User: Which surface does this nanobody cover on its target, a DUF2187 domain-containing protein from Bacillus?

Target: MERTISTIKQGDYVQFPHRKDSSLKLTGYVVNILTNTIVVDISEMILSGKYKDIDTRQVVKHGRYKKVRVRKNKAS

Starting nanobody: EVQLVESGGGLVQPGGSLTLSCAASGFTFSSSIMAWYRQAPGKKRELVAGIVSDDYTHYMDSVKGRFTISRDNAKNSVYLQMNSLRAEDTAVYYCATLSILSSGLVLVIVEILWGQGTLVTVSS

This is the structural model for those sequences.
Amino acid sequence: MERTISTIKQGDYVQFPHRKDSSLKLTGYVVNILTNTIVVDISEMILSGKYKDIDTRQVVKHGRYKKVRVRKNKAS
Amino acid sequence: EVQLVESGGGLVQPGGSLTLSCAASGFTFSSSIMAWYRQAPGKKRELVAGIVSDDYTHYMDSVKGRFTISRDNAKNSVYLQMNSLRAEDTAVYYCATLSILSSGLVLVIVEILWGQGTLVTVSS
């Protein structure tokens, strides 16, 4: 668990299953890293139009998420 | 070739108002997801507001009721009206476009492109 913590940092994007429906995957960026959990902001997913009644901050246990790549570039 | 050019930043008193503008080019604007992010000194960039259409907007909790995002597809522009400004709103504000891919029941943010930013300072 702690080795996984050392490879994740604030601003990284992660994907994890919804607590109540594991077929639904949520994606967002890490805003805080705690001993046993991370806090993930999923407000960008709300802009997809599919996730209207989900809290924008999600608490996820270590081991329950995977790091995903989001291309982040300056325009021009 | 994608360009996002923010303007309208400046120095303003607490309680004041400011309108940010973003001119976009190099992509199909009318079907795009547009957003404003901000980055305060010593902090990570955060989503402030986003817009898919005039009827589908989202705001972070701390700006709800004070900020309004809008777009003008004829001018390829997105705006952020900021009212009742507070010192904690001081940040560089970035216009951004988001690319989201749907794969079955999973939505993946593929890419975020942002401009150079415009500085907003709220100070007495």

Model: It covers a short helix, neighbouring strands and the C-terminal tail. CDR1, CDR2 and framework residues meet the helix, target S43 to S48, while CDR3 reaches across it and pairs backbone to backbone with target R71 and N73. All structures and effects here are a structural model's predictions, likely but unverified by measurement. Numbering is sequential along each chain, and residues are the binder's unless marked as the target's.

User: What does V106->T do in CDR3?

Model: V106 rests against target K25. Predicted binding is about the same, so the start remains the working design. The similarly sized threonine only grazes target Q15, K25 and Y51, apparently adding little.

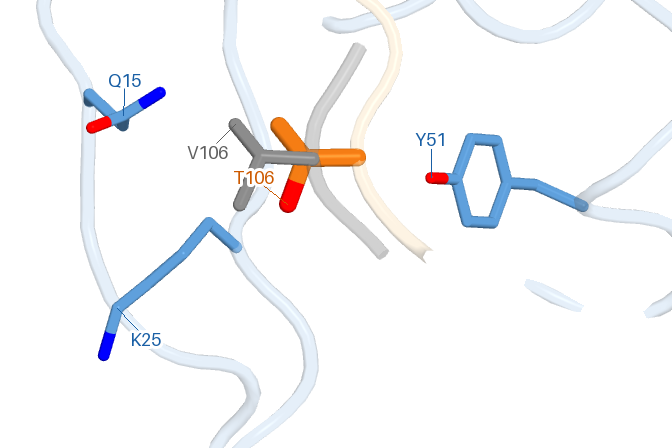
V106->T beside target Q15, K25 and Y51, with the old side chain gray, the new one orange and target residues blue. These views use one predicted model apiece and draw its polar contacts as dashes; the text goes by what most predictions agree on, which may be fewer bonds.

User: And L107->V next door?

Model: L107 lies against target M45, S48, K50 and Y51, with a backbone hydrogen bond to target T27. Computed binding goes up, making this the working design. Valine keeps target M45, S48 and Y51, while I100 reaches the helix and G104 bonds to target K50. The shorter side chain may let the loop settle closer.

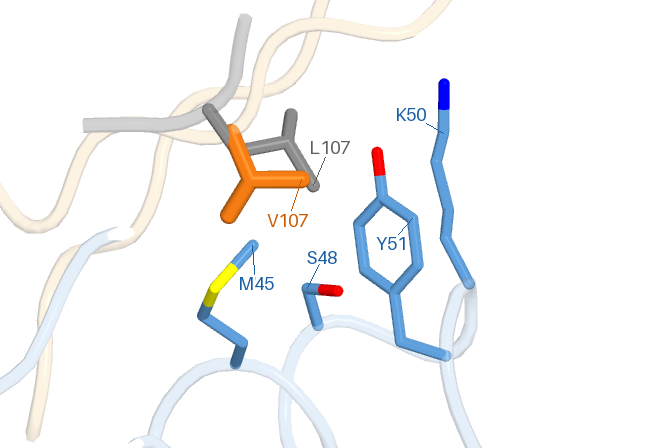
L107->V with target M45, S48, K50 and Y51.

User: What about L105->G?

Model: The L105 backbone hydrogen-bonds to target Y51. The prediction hardly moves, and leucine stays. Glycine bonds to the backbone of target K25 instead, suggesting that this side chain matters little.

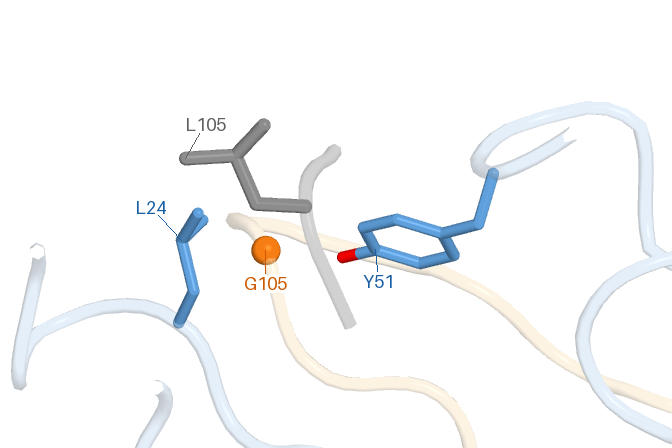
L105->G near target L24 and Y51.

User: How does I109->P fare?

Model: I109, in CDR3, touches target E44 and V70. The candidate ties in silico and is set aside. Proline meets target Y13, T27 and V70, probably an even trade.

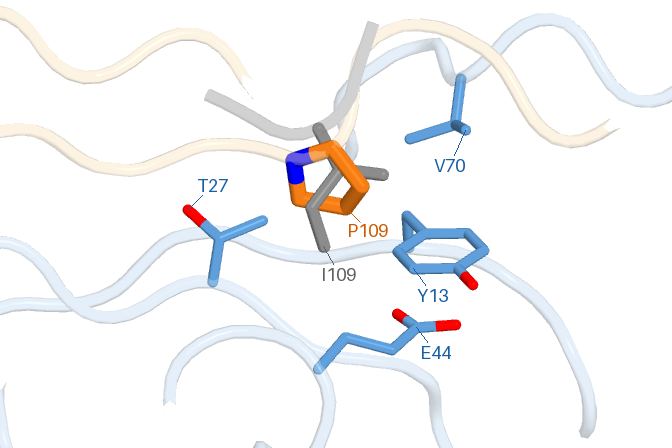
I109->P among target Y13, T27, E44 and V70.

User: And V107->W?

Model: V107 sits against target M45, S48 and Y51. Predicted binding is weaker, so valine stays. Tryptophan exchanges target Y51 for K50, while H58 and I100 lose helix contacts. Its bulk may displace the loop.

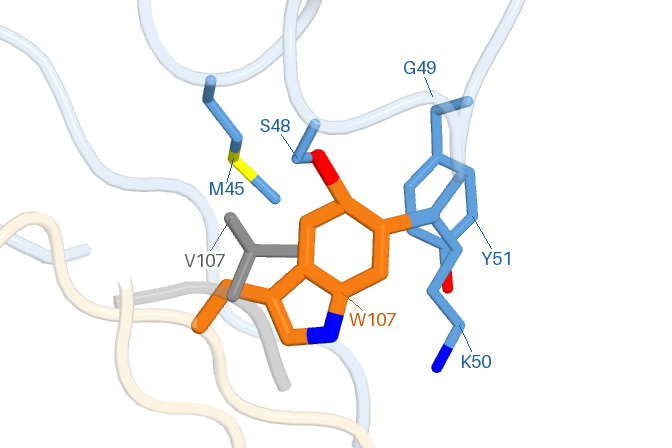
V107->W beside target M45, S48, K50 and Y51.

User: What of G50->I, L105->W and L113->S together?

Model: G50, in CDR2, grazes target L47; L105 bonds to target Y51; and L113, ending CDR3, touches target N73. The predicted loss is large, and none is kept. No reliable bound arrangement emerges. Crowding at position 50 is plausible, but this candidate cannot separate the causes.

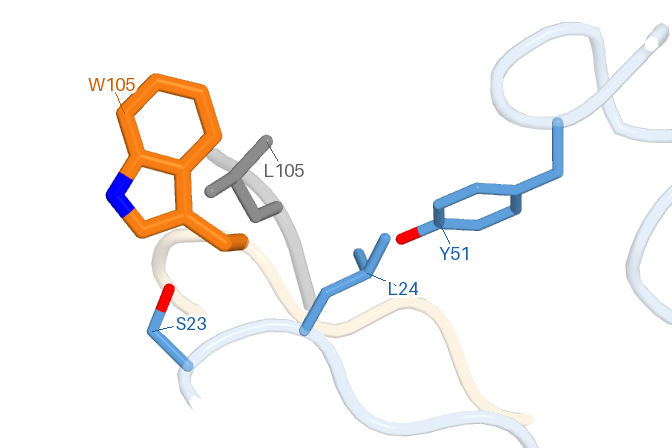
L105->W near target S23, L24 and Y51.

User: And V52->N with V106->T and I109->P?

Model: V52, in CDR2, touches target L47, V106 now skims target Y51, and I109 meets target E44 and V70. The trio comes out ahead in the prediction and becomes the working design. N52 hydrogen-bonds to the backbone of target L47, P109 rests on target Y13 and T27, and T106 makes only light contact. Asparagine may satisfy an exposed carbonyl at the helix end, although the substitutions could be cooperating.

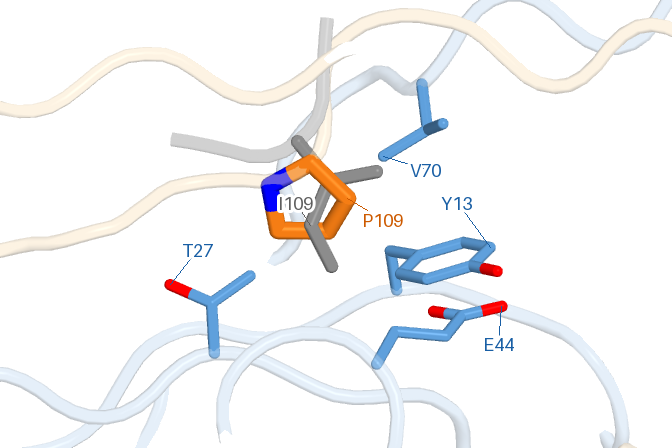
I109->P with target Y13, T27, E44 and V70.

User: How about I51->E, G104->L and I112->T?

Model: I51 grazes target L47, G104 bonds to target K50, and I112 lies against target V70 and K72. Computed binding goes down, so all are dropped. T112 preserves strand pairing but loses the packing, L104 loses the bond, and E51 stays marginal. Either loss could contribute.

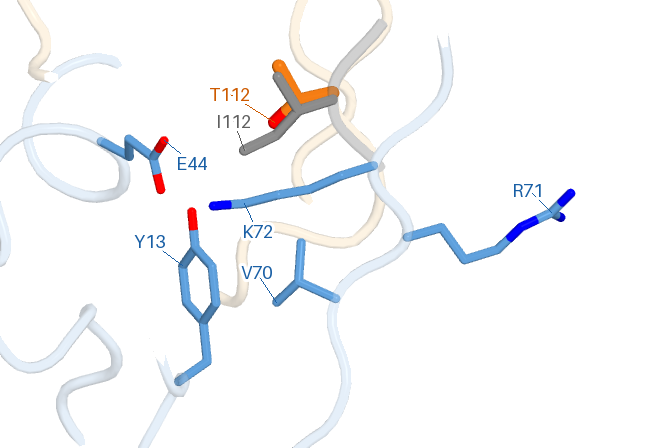
I112->T near target V70, R71 and K72.

User: What does T106->W do?

Model: T106 lightly brushes target Q15, K25 and Y51. This candidate underperforms in silico, and threonine stays. Tryptophan leans on target Q15 and K25, but V107 loses its backbone bond to target Y51, suggesting that the large ring shifts the loop.

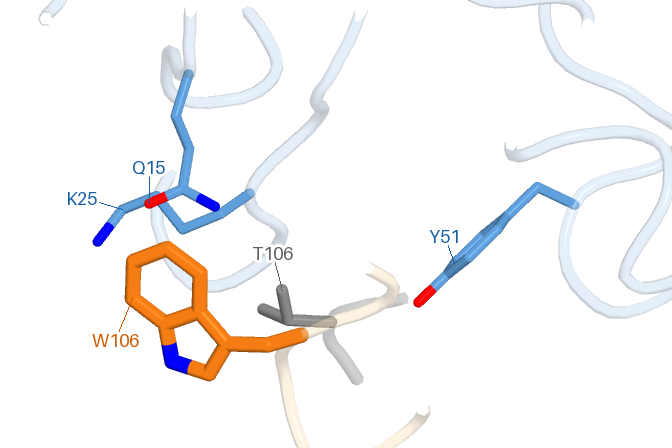
T106->W with target Q15, K25 and Y51.

User: And L105->F, P109->N and L113->V?

Model: L105 bonds to target Y51, P109 covers target Y13 and T27, and L113 touches target N73. The set comes out behind in the prediction and is discarded. F105 adds target L24 and V113 adds target A75, but N109 finds no lasting partner. Lost packing there may outweigh the additions.

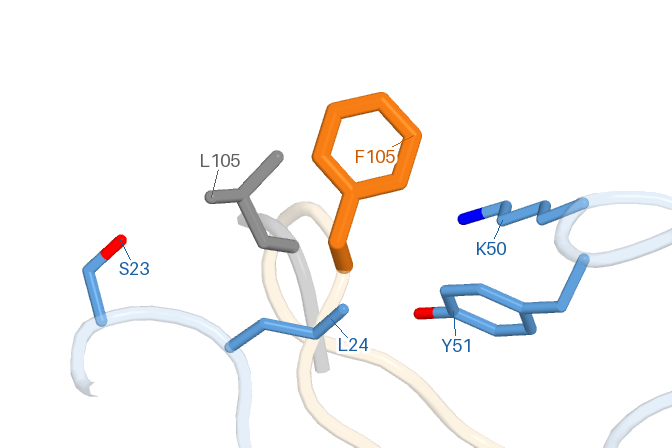
L105->F beside target S23, L24, K50 and Y51.

User: What about I33->A in CDR1?

Model: I33 presses against target L47. There is a predicted loss, so isoleucine remains. Alanine makes no stable contact, probably being too short to reach that hydrophobic side chain.

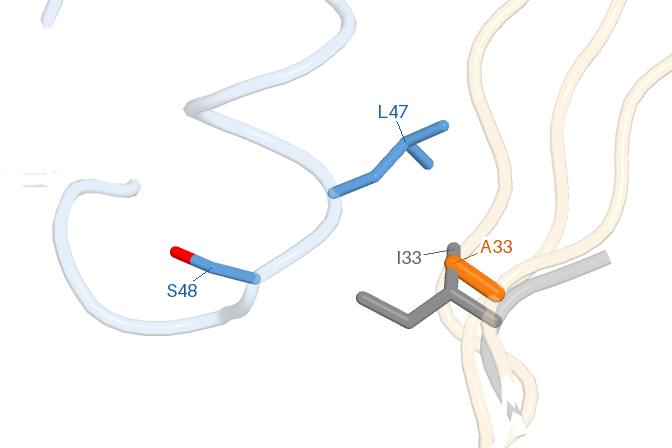
I33->A near target L47 and S48.

User: And G50->Y, V110->I and E111->Q?

Model: G50 skims target L47, V110 pairs with the backbone of target R71, and E111 forms a salt bridge with that arginine. Predicted binding is far weaker, and nothing carries forward. The nanobody cannot be placed with confidence. Bulk at 50 or the missing charge could be responsible.

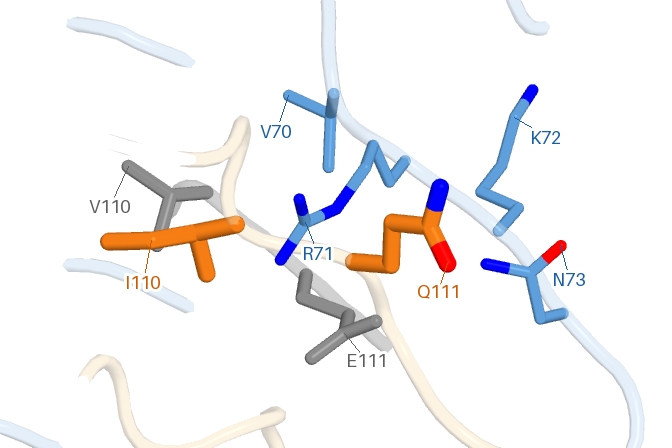
V110->I and E111->Q laid onto the earlier design's pose, with target V70, R71, K72 and N73.

User: What does G50->R do alone?

Model: G50 has only that glancing contact with target L47. Computed binding drops sharply, so glycine stays. Again no dependable complex forms in the model. Isoleucine, tyrosine and arginine differ chemically, so their shared result suggests a lack of room beside the helix, though only arginine is isolated.

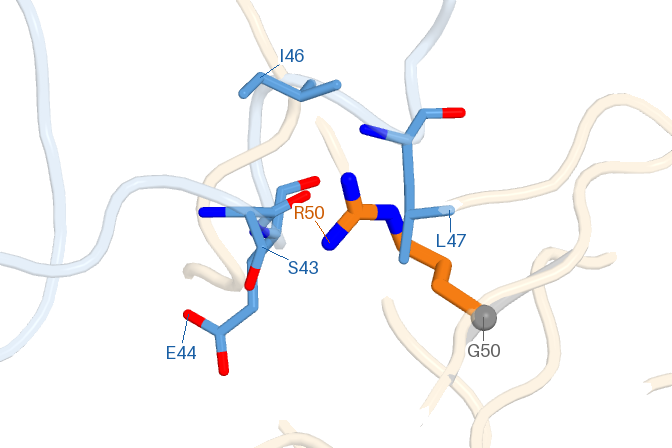
G50->R laid onto the earlier design's pose, with target S43, E44, I46 and L47.

User: How does L113->F fare?

Model: L113 rests on target N73. Predicted binding is stronger, and phenylalanine joins the working design. It touches the same residue, while H58 gains contact with target I46. The flat ring may cover the asparagine's amide more fully.

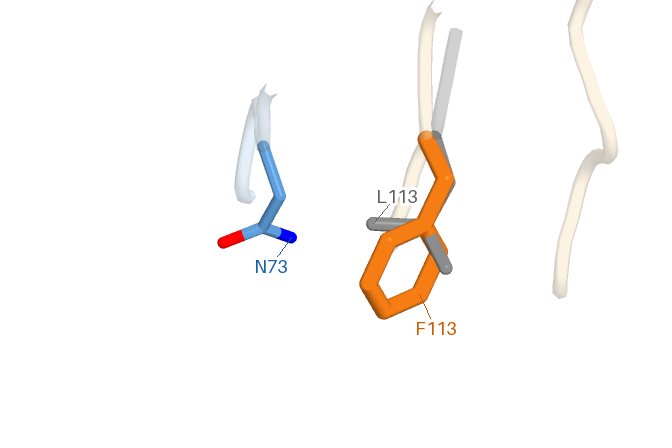
L113->F beside target N73.

User: And I100->L in CDR3?

Model: I100 touches target S48. Leucine outperforms it in silico and is carried forward. Its partner is unchanged, so the contacts do not explain the difference.

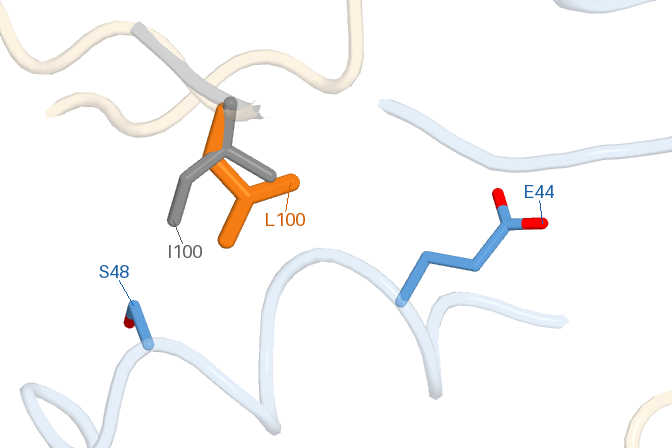
I100->L near target E44 and S48.

User: What of I51->S, H58->W and F113->Q?

Model: I51 grazes target L47 and F113 touches target N73. H58, in CDR2, lies against target S43, I46 and L47 and hydrogen-bonds to target T56. A large predicted loss leaves the working design unchanged. W58 loses that bond and target I46, S51 has no steady partner, and Q113 keeps target N73. Tryptophan may fit histidine's polar niche poorly, but its effect is not isolated.

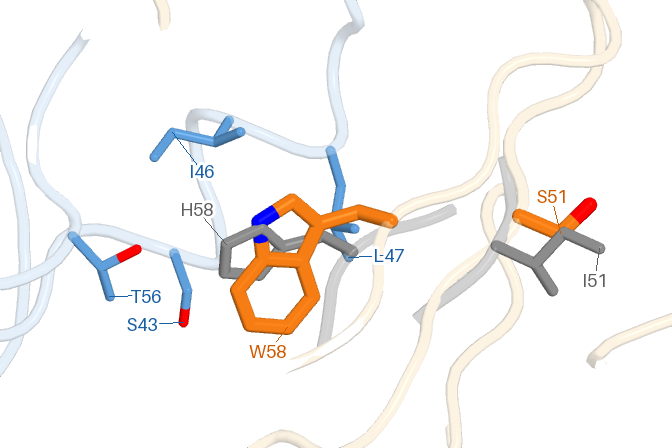
H58->W and I51->S with target S43, I46, L47 and T56.

User: And P109->L?

Model: P109 now touches target Y13, T27 and E44. The candidate falls far behind in the prediction, so proline stays. Leucine swaps target T27 for V70, and Y56 and H58 lose contacts. Isoleucine tied with proline earlier despite contacts resembling leucine's, so shape or backbone restraint may matter more than which residues are touched.

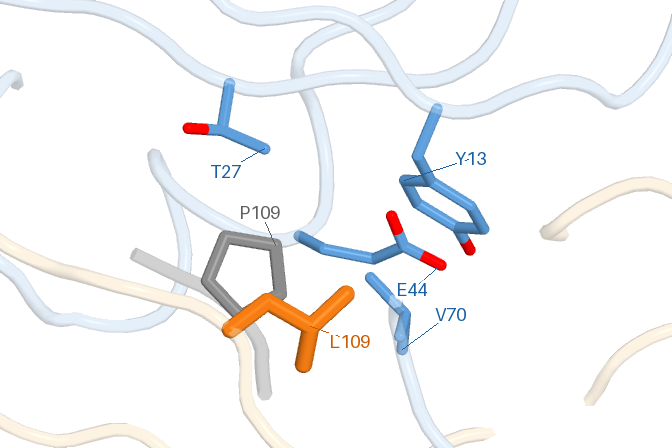
P109->L among target Y13, T27, E44 and V70.

User: How about N52->D, Y56->I and L98->I?

Model: N52 bonds to the backbone of target L47, Y56 in CDR2 covers target I46, L47 and G49, and L98 in CDR3 meets target E44. Computed binding goes down steeply, and none is retained. D52 and I98 scarcely reach the target, and I56 loses steady contact. Aspartate cannot donate asparagine's hydrogen bond and isoleucine lacks tyrosine's reach, so several holds on the helix probably loosen together.

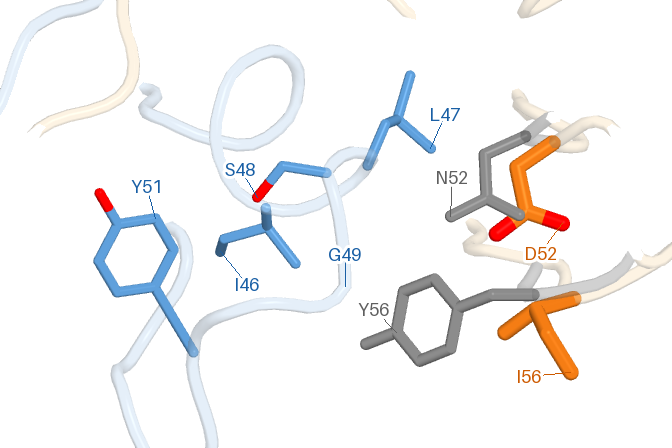
Y56->I and N52->D near target I46, L47, S48 and G49.

User: And L105->H?

Model: L105 bonds through its backbone to target Y51. Predicted binding is essentially level, so leucine remains. Histidine keeps the bond and adds target L24, consistent with a position that works mainly through its backbone.

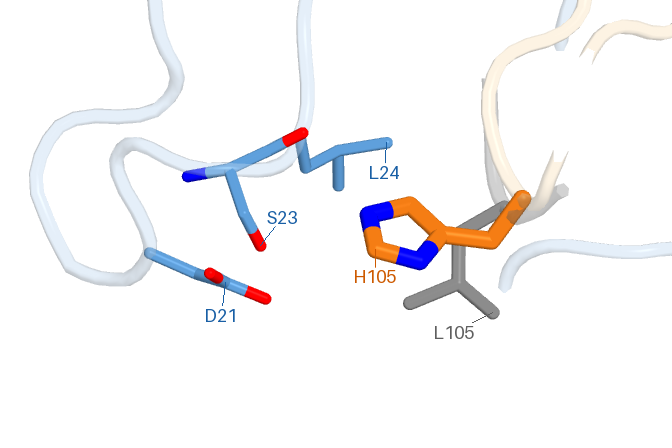
L105->H beside target D21, S23 and L24.

User: Which candidate ranks highest overall?

Model: The one carrying V52->N, I100->L, V106->T, L107->V, I109->P and L113->F. Its predicted binding is far stronger than the start's, and its interface is confidently modelled.

Final nanobody: EVQLVESGGGLVQPGGSLTLSCAASGFTFSSSIMAWYRQAPGKKRELVAGINSDDYTHYMDSVKGRFTISRDNAKNSVYLQMNSLRAEDTAVYYCATLSLLSSGLTVVPVEIFWGQGTLVTVSS

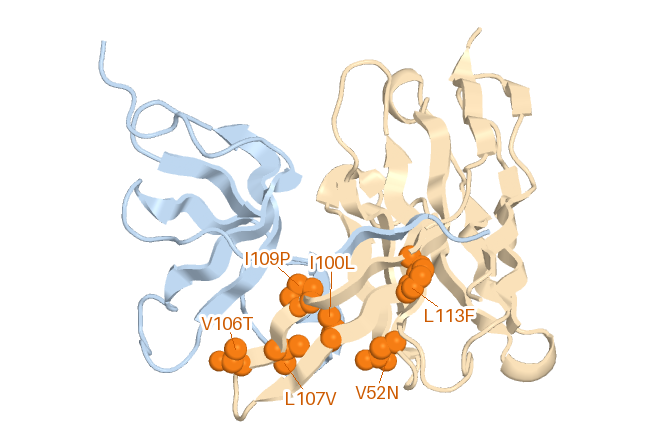
The whole final complex, with the target pale blue, the binder pale orange and side chains differing from the start as orange spheres.

User: What does this target want from a binder?

Model: Around the target helix, the predictions favor hydrophobic cover from I33, Y56 and L100, with hydrogen bonds from Y37, N52 and H58, though several of these roles rest on contacts or combined substitutions alone. In CDR3 they favor compact valine at 107 and, alongside N52 and T106, proline at 109 against target Y13 and T27. Along the target's C-terminal strand, they favor backbone pairing through V110, I112 and W114, with phenylalanine at 113 and probably an acidic residue at 111 facing target R71.

Position 105 appears tolerant. The predictions argue against shortening I33, putting tryptophan at 106 or 107, using leucine at 109 and, especially, replacing G50 with a bulky residue.